Client: What is the target, and where is the site?

Consultant: It is a bacterial NUDIX hydrolase, possibly a single domain of the protein. The site consists mostly of loops, bordered by strand and helix residues. All structures and outcomes here are computed, with no experimental check.

Client: Here is the target sequence: MHAQPKLTVDAVVFDGEDRLLLIKRKSAPFKGYYALPGGFVEVGETVEQAACRELMEETGVTAKKPQLVGIYSAPGRDPRGHVVSIAFLMELTKATAKAGDDAAAAEFVTDWRSKQLAFDHNKIVSDAVALRRERRK

The starting binder is this nanobody: QVQLQESGGGLVQAGGSLRLSCAASGSISGINMMTWYRQAPGKQREWVATMLFLGGKVYASSVEGRFTLSRDNAKNTVYLQMNSLKPEDTAVYYCNLVGGSQSYWGQGTQVTVSS

A model of the two together, with the target as the first chain:
């Protein structure tokens, strides 16, 4: 048996007011930090399906048209072990009228540029912003 | 291309202090994070502390309150100030740099805390 990296996804979702959808982590590492919604890819789904599923599970928000931001595969990006993330910029399809049943677990954050995010998520967001700007030209 | 050099290790009595440095040289396409790990004989490598992209600092519970990160961006160097050292802090300390899509590791510096 060969040891293998774990595969995850992360979702970058902006609303119409340029707020970024973030969650607060409940577990170490980075307990209490904001992070992008995301999680492990399950057997039997595509990475795009995983991004949509994790987004819904963690935030109650739905989105469509996942666009690849990048593949974040550097060893050490996750102190838990060798974890690869595939990040998607996604279009909000239904702004849930209110955060789910736990507002502290997920929110659209106005000042996301000044927030320290978990892992390498600030880099992921920076890359997504650059991609978003290129699409709007 | 990128080389990491740890320094500042050594032998110290319990209750003492050491300051580790991790200096990066070469071409780096942006730093996402710099992390200290340690590995004691017969144990798995353990996460110690991480300096994050915007300067955030995160510590393992075993060192929080005793270890402090700082950095000098002009020198591309991250420091780990280790105070109130205990024998269980004895390990080889490694730094890791994630920059852009790349990950770099130093060769490590030995810290030995005698009782």
């Amino acid at each position: 048996m060969h040891a293998q990296p774990k595969l995850t996804v992360d979702a970058v979702v902006f609303d119409g007011e340029d707020r970024l959808l973030l969650i607060k982590r409940k577990s170490a590492p980075f307990k209490g930090y904001y992070a992008l919604p995301g999680g492990f890819v399950e057997v039997g789904e595509t990475v795009e399906q995983a991004a949509c599923r994790e987004l819904m599970e963690e935030t109650g928000v739905t989105a469509k048209k996942p666009q690849l931001v990048g593949i974040y595969s550097a060893p050490g990006r996750d102190p838990r072990g060798h974890v690869v993330s595939i990040a998607f910029l996604m279009e909000l399809t239904k702004a849930t009228a209110k955060a789910g049943d736990d507002a502290a677990a997920a929110e659209f954050v106005t000042d996301w540029r000044s927030k320290q995010l978990a892992f390498d998520h600030n880099k992921i967001v920076s890359d997504a912003v650059a991609l978003r700007r290129e699409r709007r030209k | 291309q990128v080389q990491l050099q740890e320094s500042g290790g050594g032998l110290v009595q319990a209750g003492g202090s050491l300051r580790l440095s991790c200096a990066a040289s070469g071409s780096i396409s942006g730093i996402n994070m710099m992390t200290w790990y340690r590995q004691a004989p017969g144990k798995q490598r353990e996460w110690v502390a991480t300096m994050l992209f915007l300067g955030g600092k995160v510590y393992a519970s075993s060192v929080e309150g005793r270890f402090t990160l700082s950095r000098d961006n002009a020198k591309n160097t991250v420091y780990l100030q280790m105070n109130s050292l205990k024998p269980e802090d004895t390990a080889v300390y490694y730094c890791n740099l994630v920059g852009g899509s790349q990950s770099y590791w130093g060769q490590g510096t030995q810290v030995t805390v005698s009782s």

Numbering is sequential along each chain, with no antibody scheme. Each design mutates the parent, the best binder so far. In CDR3, N96 grazes target P75 and G76. Does N96S sacrifice binding strength?

Consultant: No, predicted strength is preserved, and the parent stays. Serine makes no lasting contact, and binder S103 loses its hydrogen bond to the target P75 backbone, apparently at little cost.

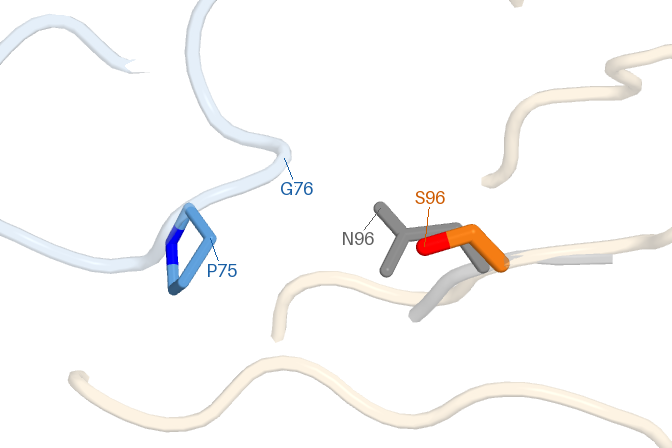
N96S beside target P75 and G76, with the old side chain gray, the new one orange and target residues blue. Each close-up shows one of several predicted models, with close polar atoms joined by dashes; the text counts only contacts that most of the models share.

Client: L52 in CDR2 rests against target F30, Y33 and Q116, while S101 in CDR3 brushes target A74. How would you categorise L52Y+S101W?

Consultant: Strongly affinity-reducing in the prediction. No reliable binding arrangement emerges. Either larger ring could crowd the interface, but their effects cannot be separated.

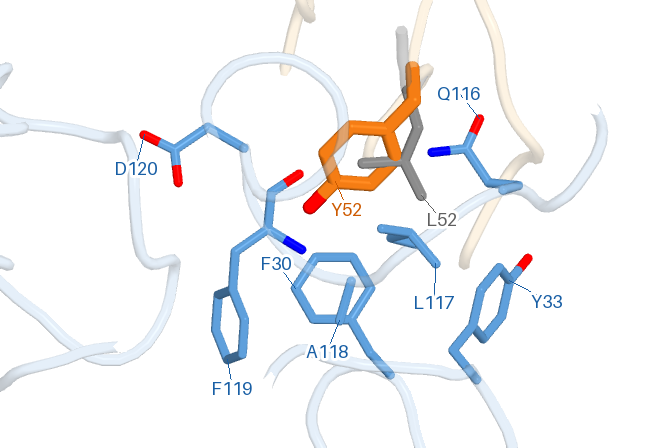
L52Y overlaid on the parent's pose, near target F30, Y33, Q116 and F119.

Client: G55 in CDR2 lightly touches target Q116. Is the G55I variant going to bind worse?

Consultant: Yes, it is predicted to bind worse. Isoleucine still only skims Q116. The contacts do not explain the loss, though the loop may need glycine's backbone freedom.

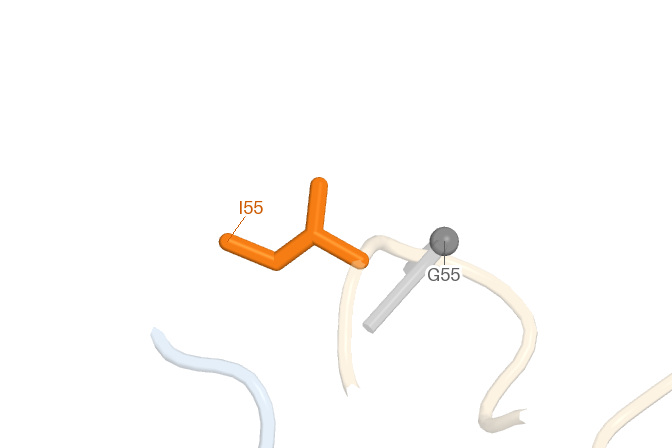
G55I, with no target residue close enough to draw.

Client: I31 in CDR1 has no consistent target contact. Does I31M cost any strength?

Consultant: No, predicted strength improves, making this the new parent. Methionine reaches target N122, probably because it is longer and more flexible. Binder L52 also gains target F119, and framework Y37 meets target G76, hydrogen bonding to its backbone.

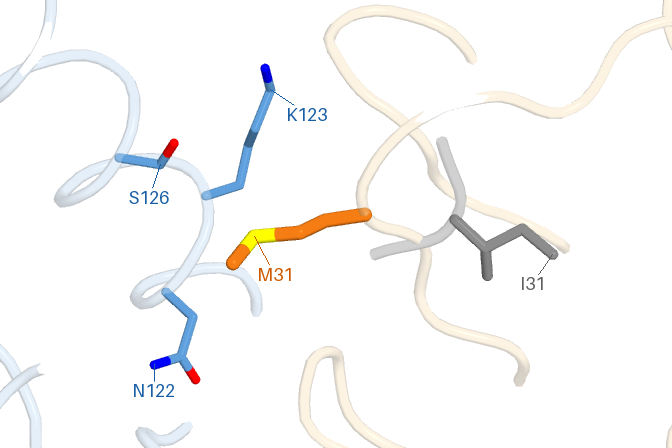
I31M near target N122, K123 and S126, with the old binder overlaid on the new pose.

Client: In CDR2, L54 lies against target Q116 and N122, and both L54 and G56 make backbone hydrogen bonds to Q116. Which category fits L54V+G56F?

Consultant: Affinity-reducing, by a large predicted margin. The binder finds no convincing placement. Branching near the backbone or losing glycine could distort the turn that holds Q116.

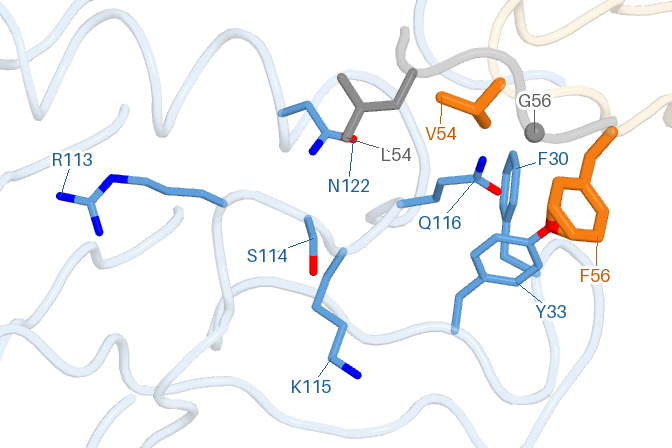
L54V+G56F near target F30, Y33, Q116 and N122.

Client: L54F+S103L changes that same leucine and CDR3's S103, which contacts target A74 and hydrogen bonds to the P75 backbone. Will it bind worse?

Consultant: Yes, far worse in the model. F54 keeps leucine's contacts and adds target S114 and K115, but binder G55 loses its backbone bond to Q116. L103 touches P75 without a hydroxyl to bond with. Binder Y37 and L52 also lose packing, so the added contacts seem not to offset the losses.

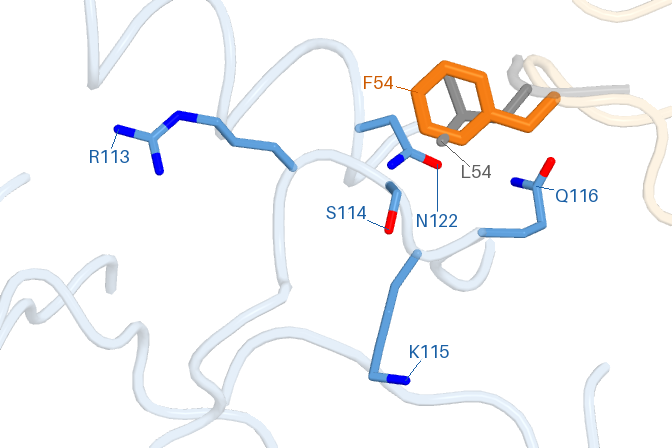
L54F beside target S114, K115, Q116 and N122.

Client: F53 in CDR2 sits against target D120, N122 and K123. Does F53L sacrifice strength?

Consultant: Yes, predicted strength drops. Leucine leaves those residues and only brushes target Q116, while the Y37 and L52 contacts gained with I31M disappear. The broad ring probably helps seat the binder.

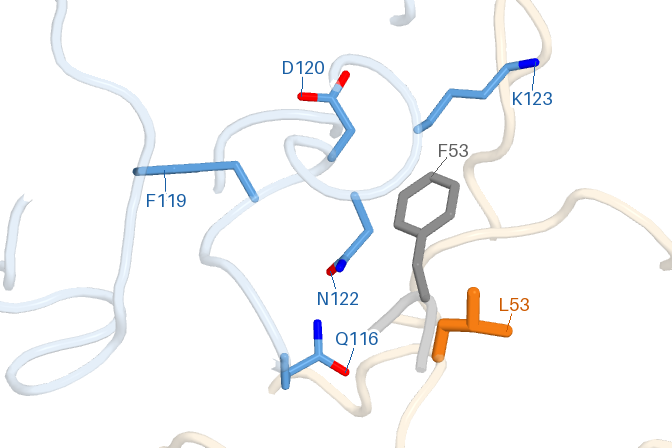
F53L near target Q116, D120, N122 and K123.

Client: L52 now touches target F30, Y33, Q116 and F119, and S103 still meets A74 and bonds to P75. How do you classify L52Y+S103L?

Consultant: As heavily affinity-reducing, by prediction. No dependable pose forms. Both designs containing L52Y behave this way, suggesting tyrosine fits poorly, though neither isolates it.

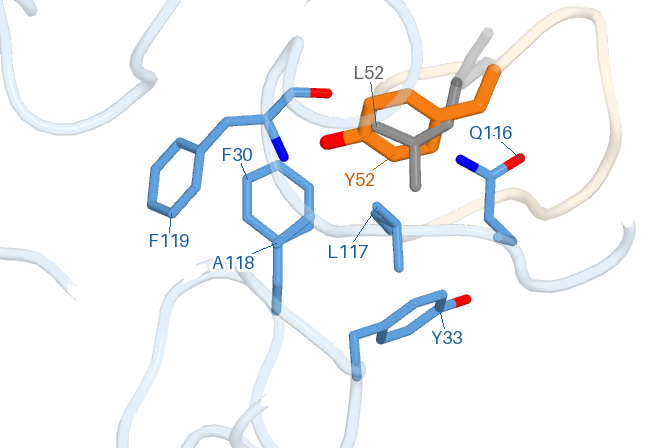
L52Y overlaid on the parent's pose, among target F30, Y33, Q116 and F119.

Client: T35 in CDR1 just reaches target G76. Will T35Y+S103I, which also removes the serine bonded to P75, bind worse?

Consultant: Yes, it is expected to bind much worse. Y35 presses on target A74 and G76, I103 has no stable contact, and the binder shifts. Binder M33 trades target R77 for D120, and L52 loses target Y33 and F119. Tyrosine may wedge the surfaces out of alignment, but the serine's loss could matter too.

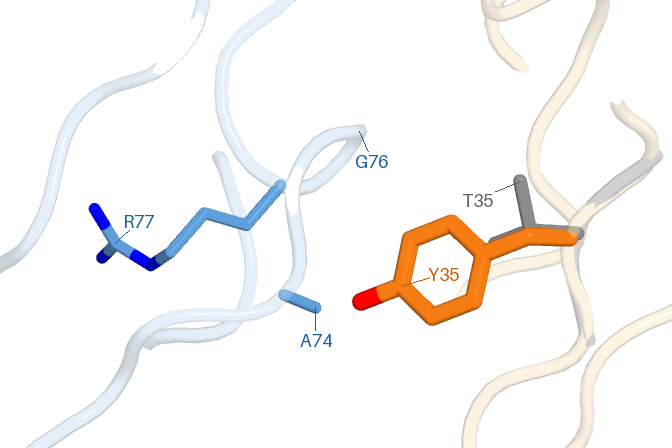
T35Y near target A74, G76 and R77, with the old binder overlaid on the new pose.

Client: L54H+S103I replaces the leucine against target Q116 and N122 and the serine against A74 and P75. Is strength sacrificed?

Consultant: Yes, the predicted loss is large, with no trustworthy pose. Histidine is more polar than leucine, and isoleucine lacks serine's hydroxyl, so either contact region could suffer.

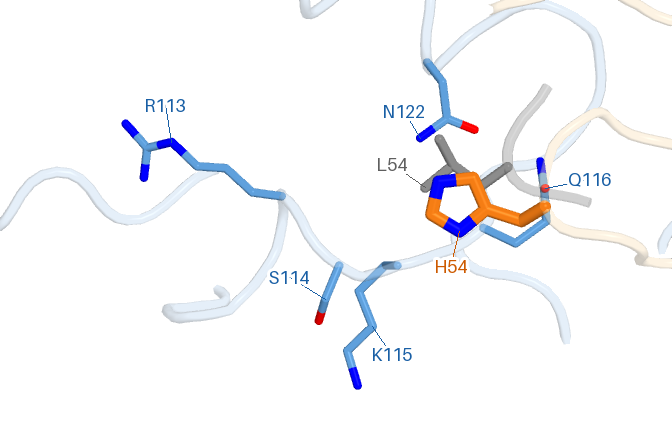
L54H near target S114, K115, Q116 and N122.

Client: N96 still grazes target P75 and G76. How would you categorise N96D?

Consultant: Affinity-reducing, the model suggests. Aspartate only brushes G76, and binder S103 loses its bond to P75. N96S loses that bond without a clear penalty, so a negative charge near backbone carbonyls is the likelier problem.

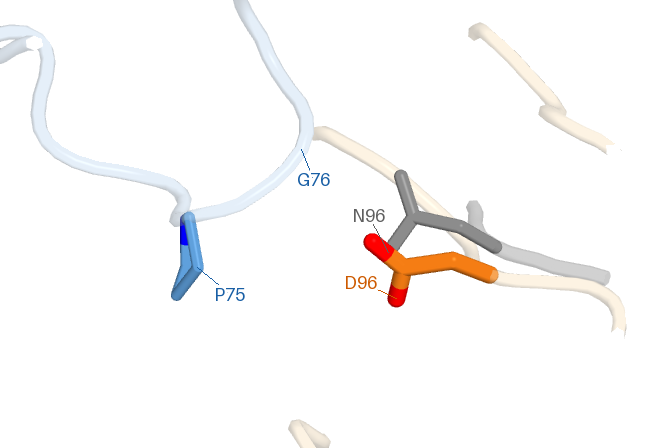
N96D beside target P75 and G76.

Client: S101 and Q102 in CDR3 both skim target A74. Is S101N+Q102R going to bind worse?

Consultant: No, it is predicted to bind better and becomes the parent. N101 extends lightly to target I71 and Y72, R102 still skims A74, and binder Y37 loses its packing against G76. These faint contacts hardly explain the gain, and neither mutation can claim it alone.

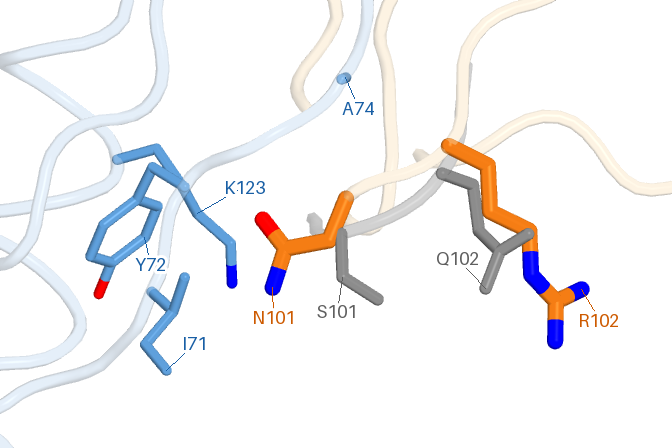
S101N+Q102R near target I71, Y72, A74 and K123.

Client: V58 in CDR2 leans on target F30 and Y33. Does V58D give up strength?

Consultant: No, computed strength rises, and the mutation is carried forward. Aspartate contacts target P29 and F30 and hydrogen bonds to the F30 backbone. Binder T50 also gains F30, while L52 loses target Y33 and F53 exchanges D120 and K123 for N122. The likely benefit is that even a hydrophobic loop offers backbone groups to a polar partner.

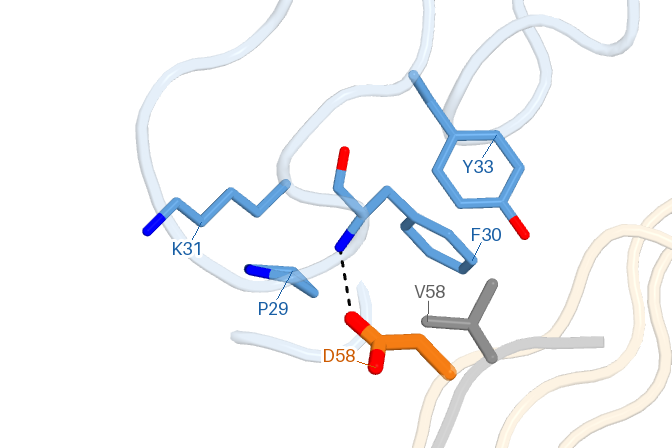
V58D beside target P29, F30, K31 and Y33.

Client: G56 makes a backbone hydrogen bond to target Q116. Which category fits G56F alone?

Consultant: Sharply affinity-reducing, as modelled. The binder adopts a different pose, with F56 against target A130. The original turn probably cannot accommodate the ring, which could also explain L54V+G56F.

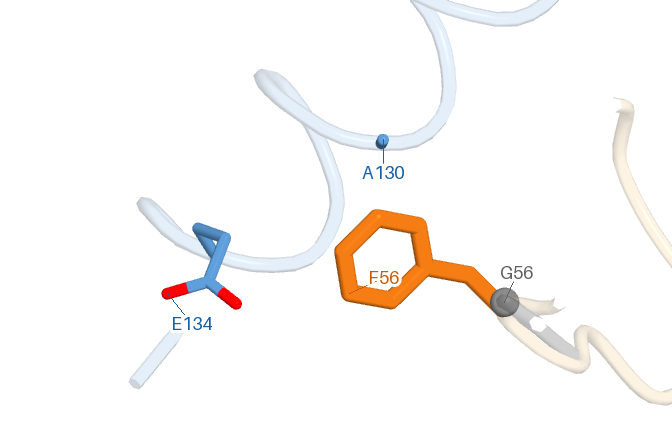
G56F near target A130 and E134, with the old binder overlaid on the new pose.

Client: L52 now nestles against target F30, Q116 and A118. Will L52R bind worse?

Consultant: Yes, far worse by prediction, with no credible placement. A long, charged side chain probably suits this largely nonpolar spot poorly. Together with the tyrosine designs, that suggests a need for something compact and hydrophobic.

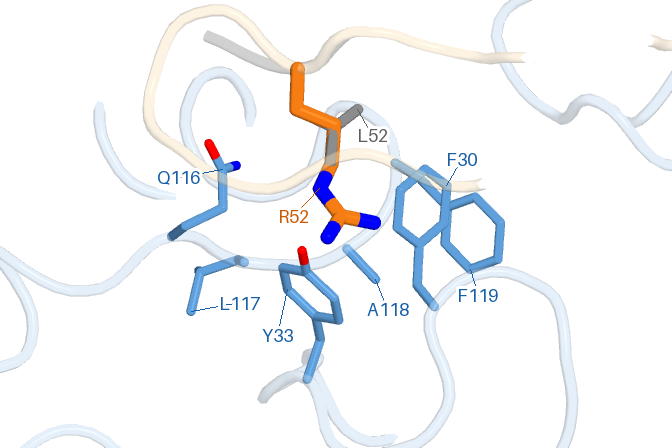
L52R overlaid on the parent's pose, near target F30, Y33, Q116 and A118.

Client: D58 contacts target P29 and bonds to the F30 backbone, while R102 brushes A74. Does D58I+R102E sacrifice strength?

Consultant: Yes, modelled strength falls. Like the earlier valine, I58 touches target F30 and Y33 without the hydrogen bond. Binder W47 loses P29, and T50 loses F30. Undoing aspartate's contacts plausibly hurts, but the charge reversal at E102, which still brushes A74, may contribute.

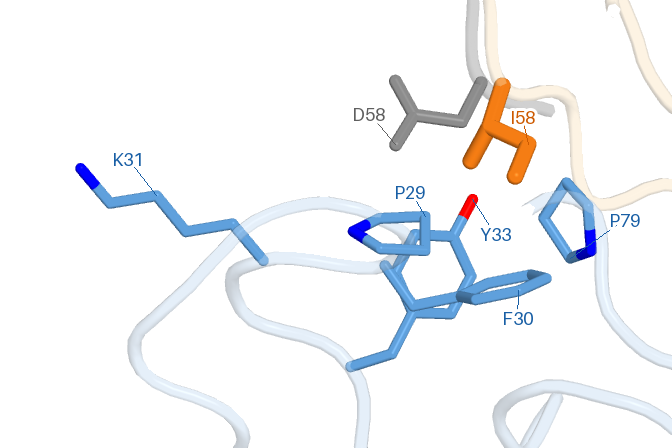
D58I near target P29, F30, Y33 and P79.

Client: V98 in CDR3 lies against target A74, G76 and R77. How do you classify V98N?

Consultant: Affinity-neutral in the prediction, so the parent stays. Asparagine keeps R77 and hydrogen bonds to the P75 backbone. Binder Y37 bonds to G76 and N32 gains K123, but M31 loses target K123 and S126, and F53 loses N122. The changes appear to cancel.

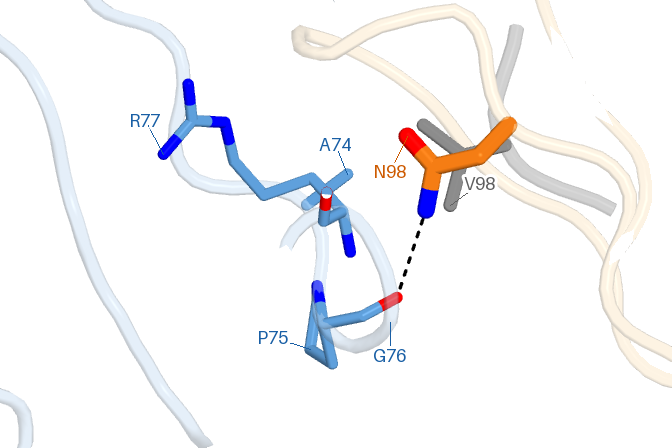
V98N beside target A74, P75, G76 and R77.

Client: M33 in CDR1 contacts target R77 and F119, and V98 covers A74, G76 and R77. Is M33K+V98A going to bind worse?

Consultant: Yes, much worse in the prediction, and no reliable pose remains. Lysine would bring positive charge near R77, while alanine would cover less of that loop. Either could be responsible.

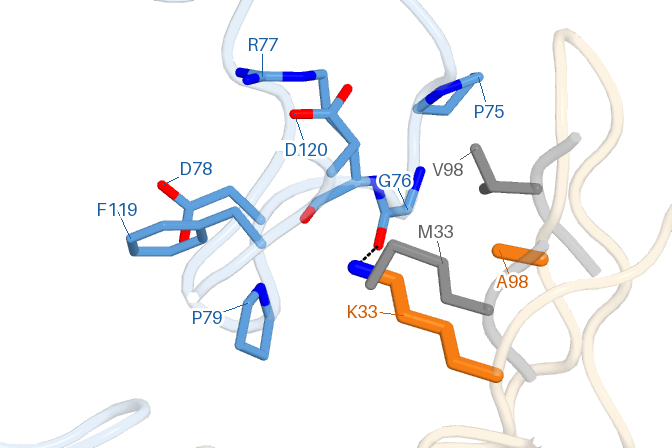
M33K+V98A near target G76, R77, F119 and D120.

Client: Which design is best overall?

Consultant: I31M+V58D+S101N+Q102R, which is predicted to bind far better than the start, with a confidently modelled interface. Its sequence is: QVQLQESGGGLVQAGGSLRLSCAASGSISGMNMMTWYRQAPGKQREWVATMLFLGGKDYASSVEGRFTLSRDNAKNTVYLQMNSLKPEDTAVYYCNLVGGNRSYWGQGTQVTVSS

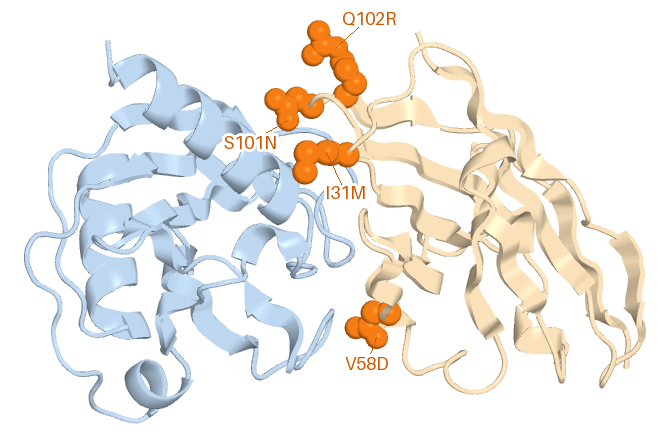
The whole final complex, with the target pale blue, the binder pale orange and side chains that differ from the start as orange spheres.

Client: What does this target want from a binder?

Consultant: The predictions favor a closely fitted CDR2. That means compact, hydrophobic L52 against target F30, Q116 and A118, aromatic F53 against N122, and polar D58 bonding to the F30 backbone. The backbone of binder L54, G55 and G56 holds target Q116, and both glycines are best kept.

In CDR1, they favor flexible methionines, with M31 reaching target K123 and S126 and M33 meeting R77 and F119. In CDR3, valine or asparagine at 98 suits the target loop from A74 to R77, and the N101 and R102 pair is favored, with N101 against target Y72. Keeping L54 and the small, polar S103 looks prudent, although neither is ever mutated alone.

The predictions discourage bulk at binder positions 55 and 56, arginine and probably tyrosine at 52, leucine at 53 and aspartate at 96. Larger side chains that add contacts but displace the binder also fare poorly.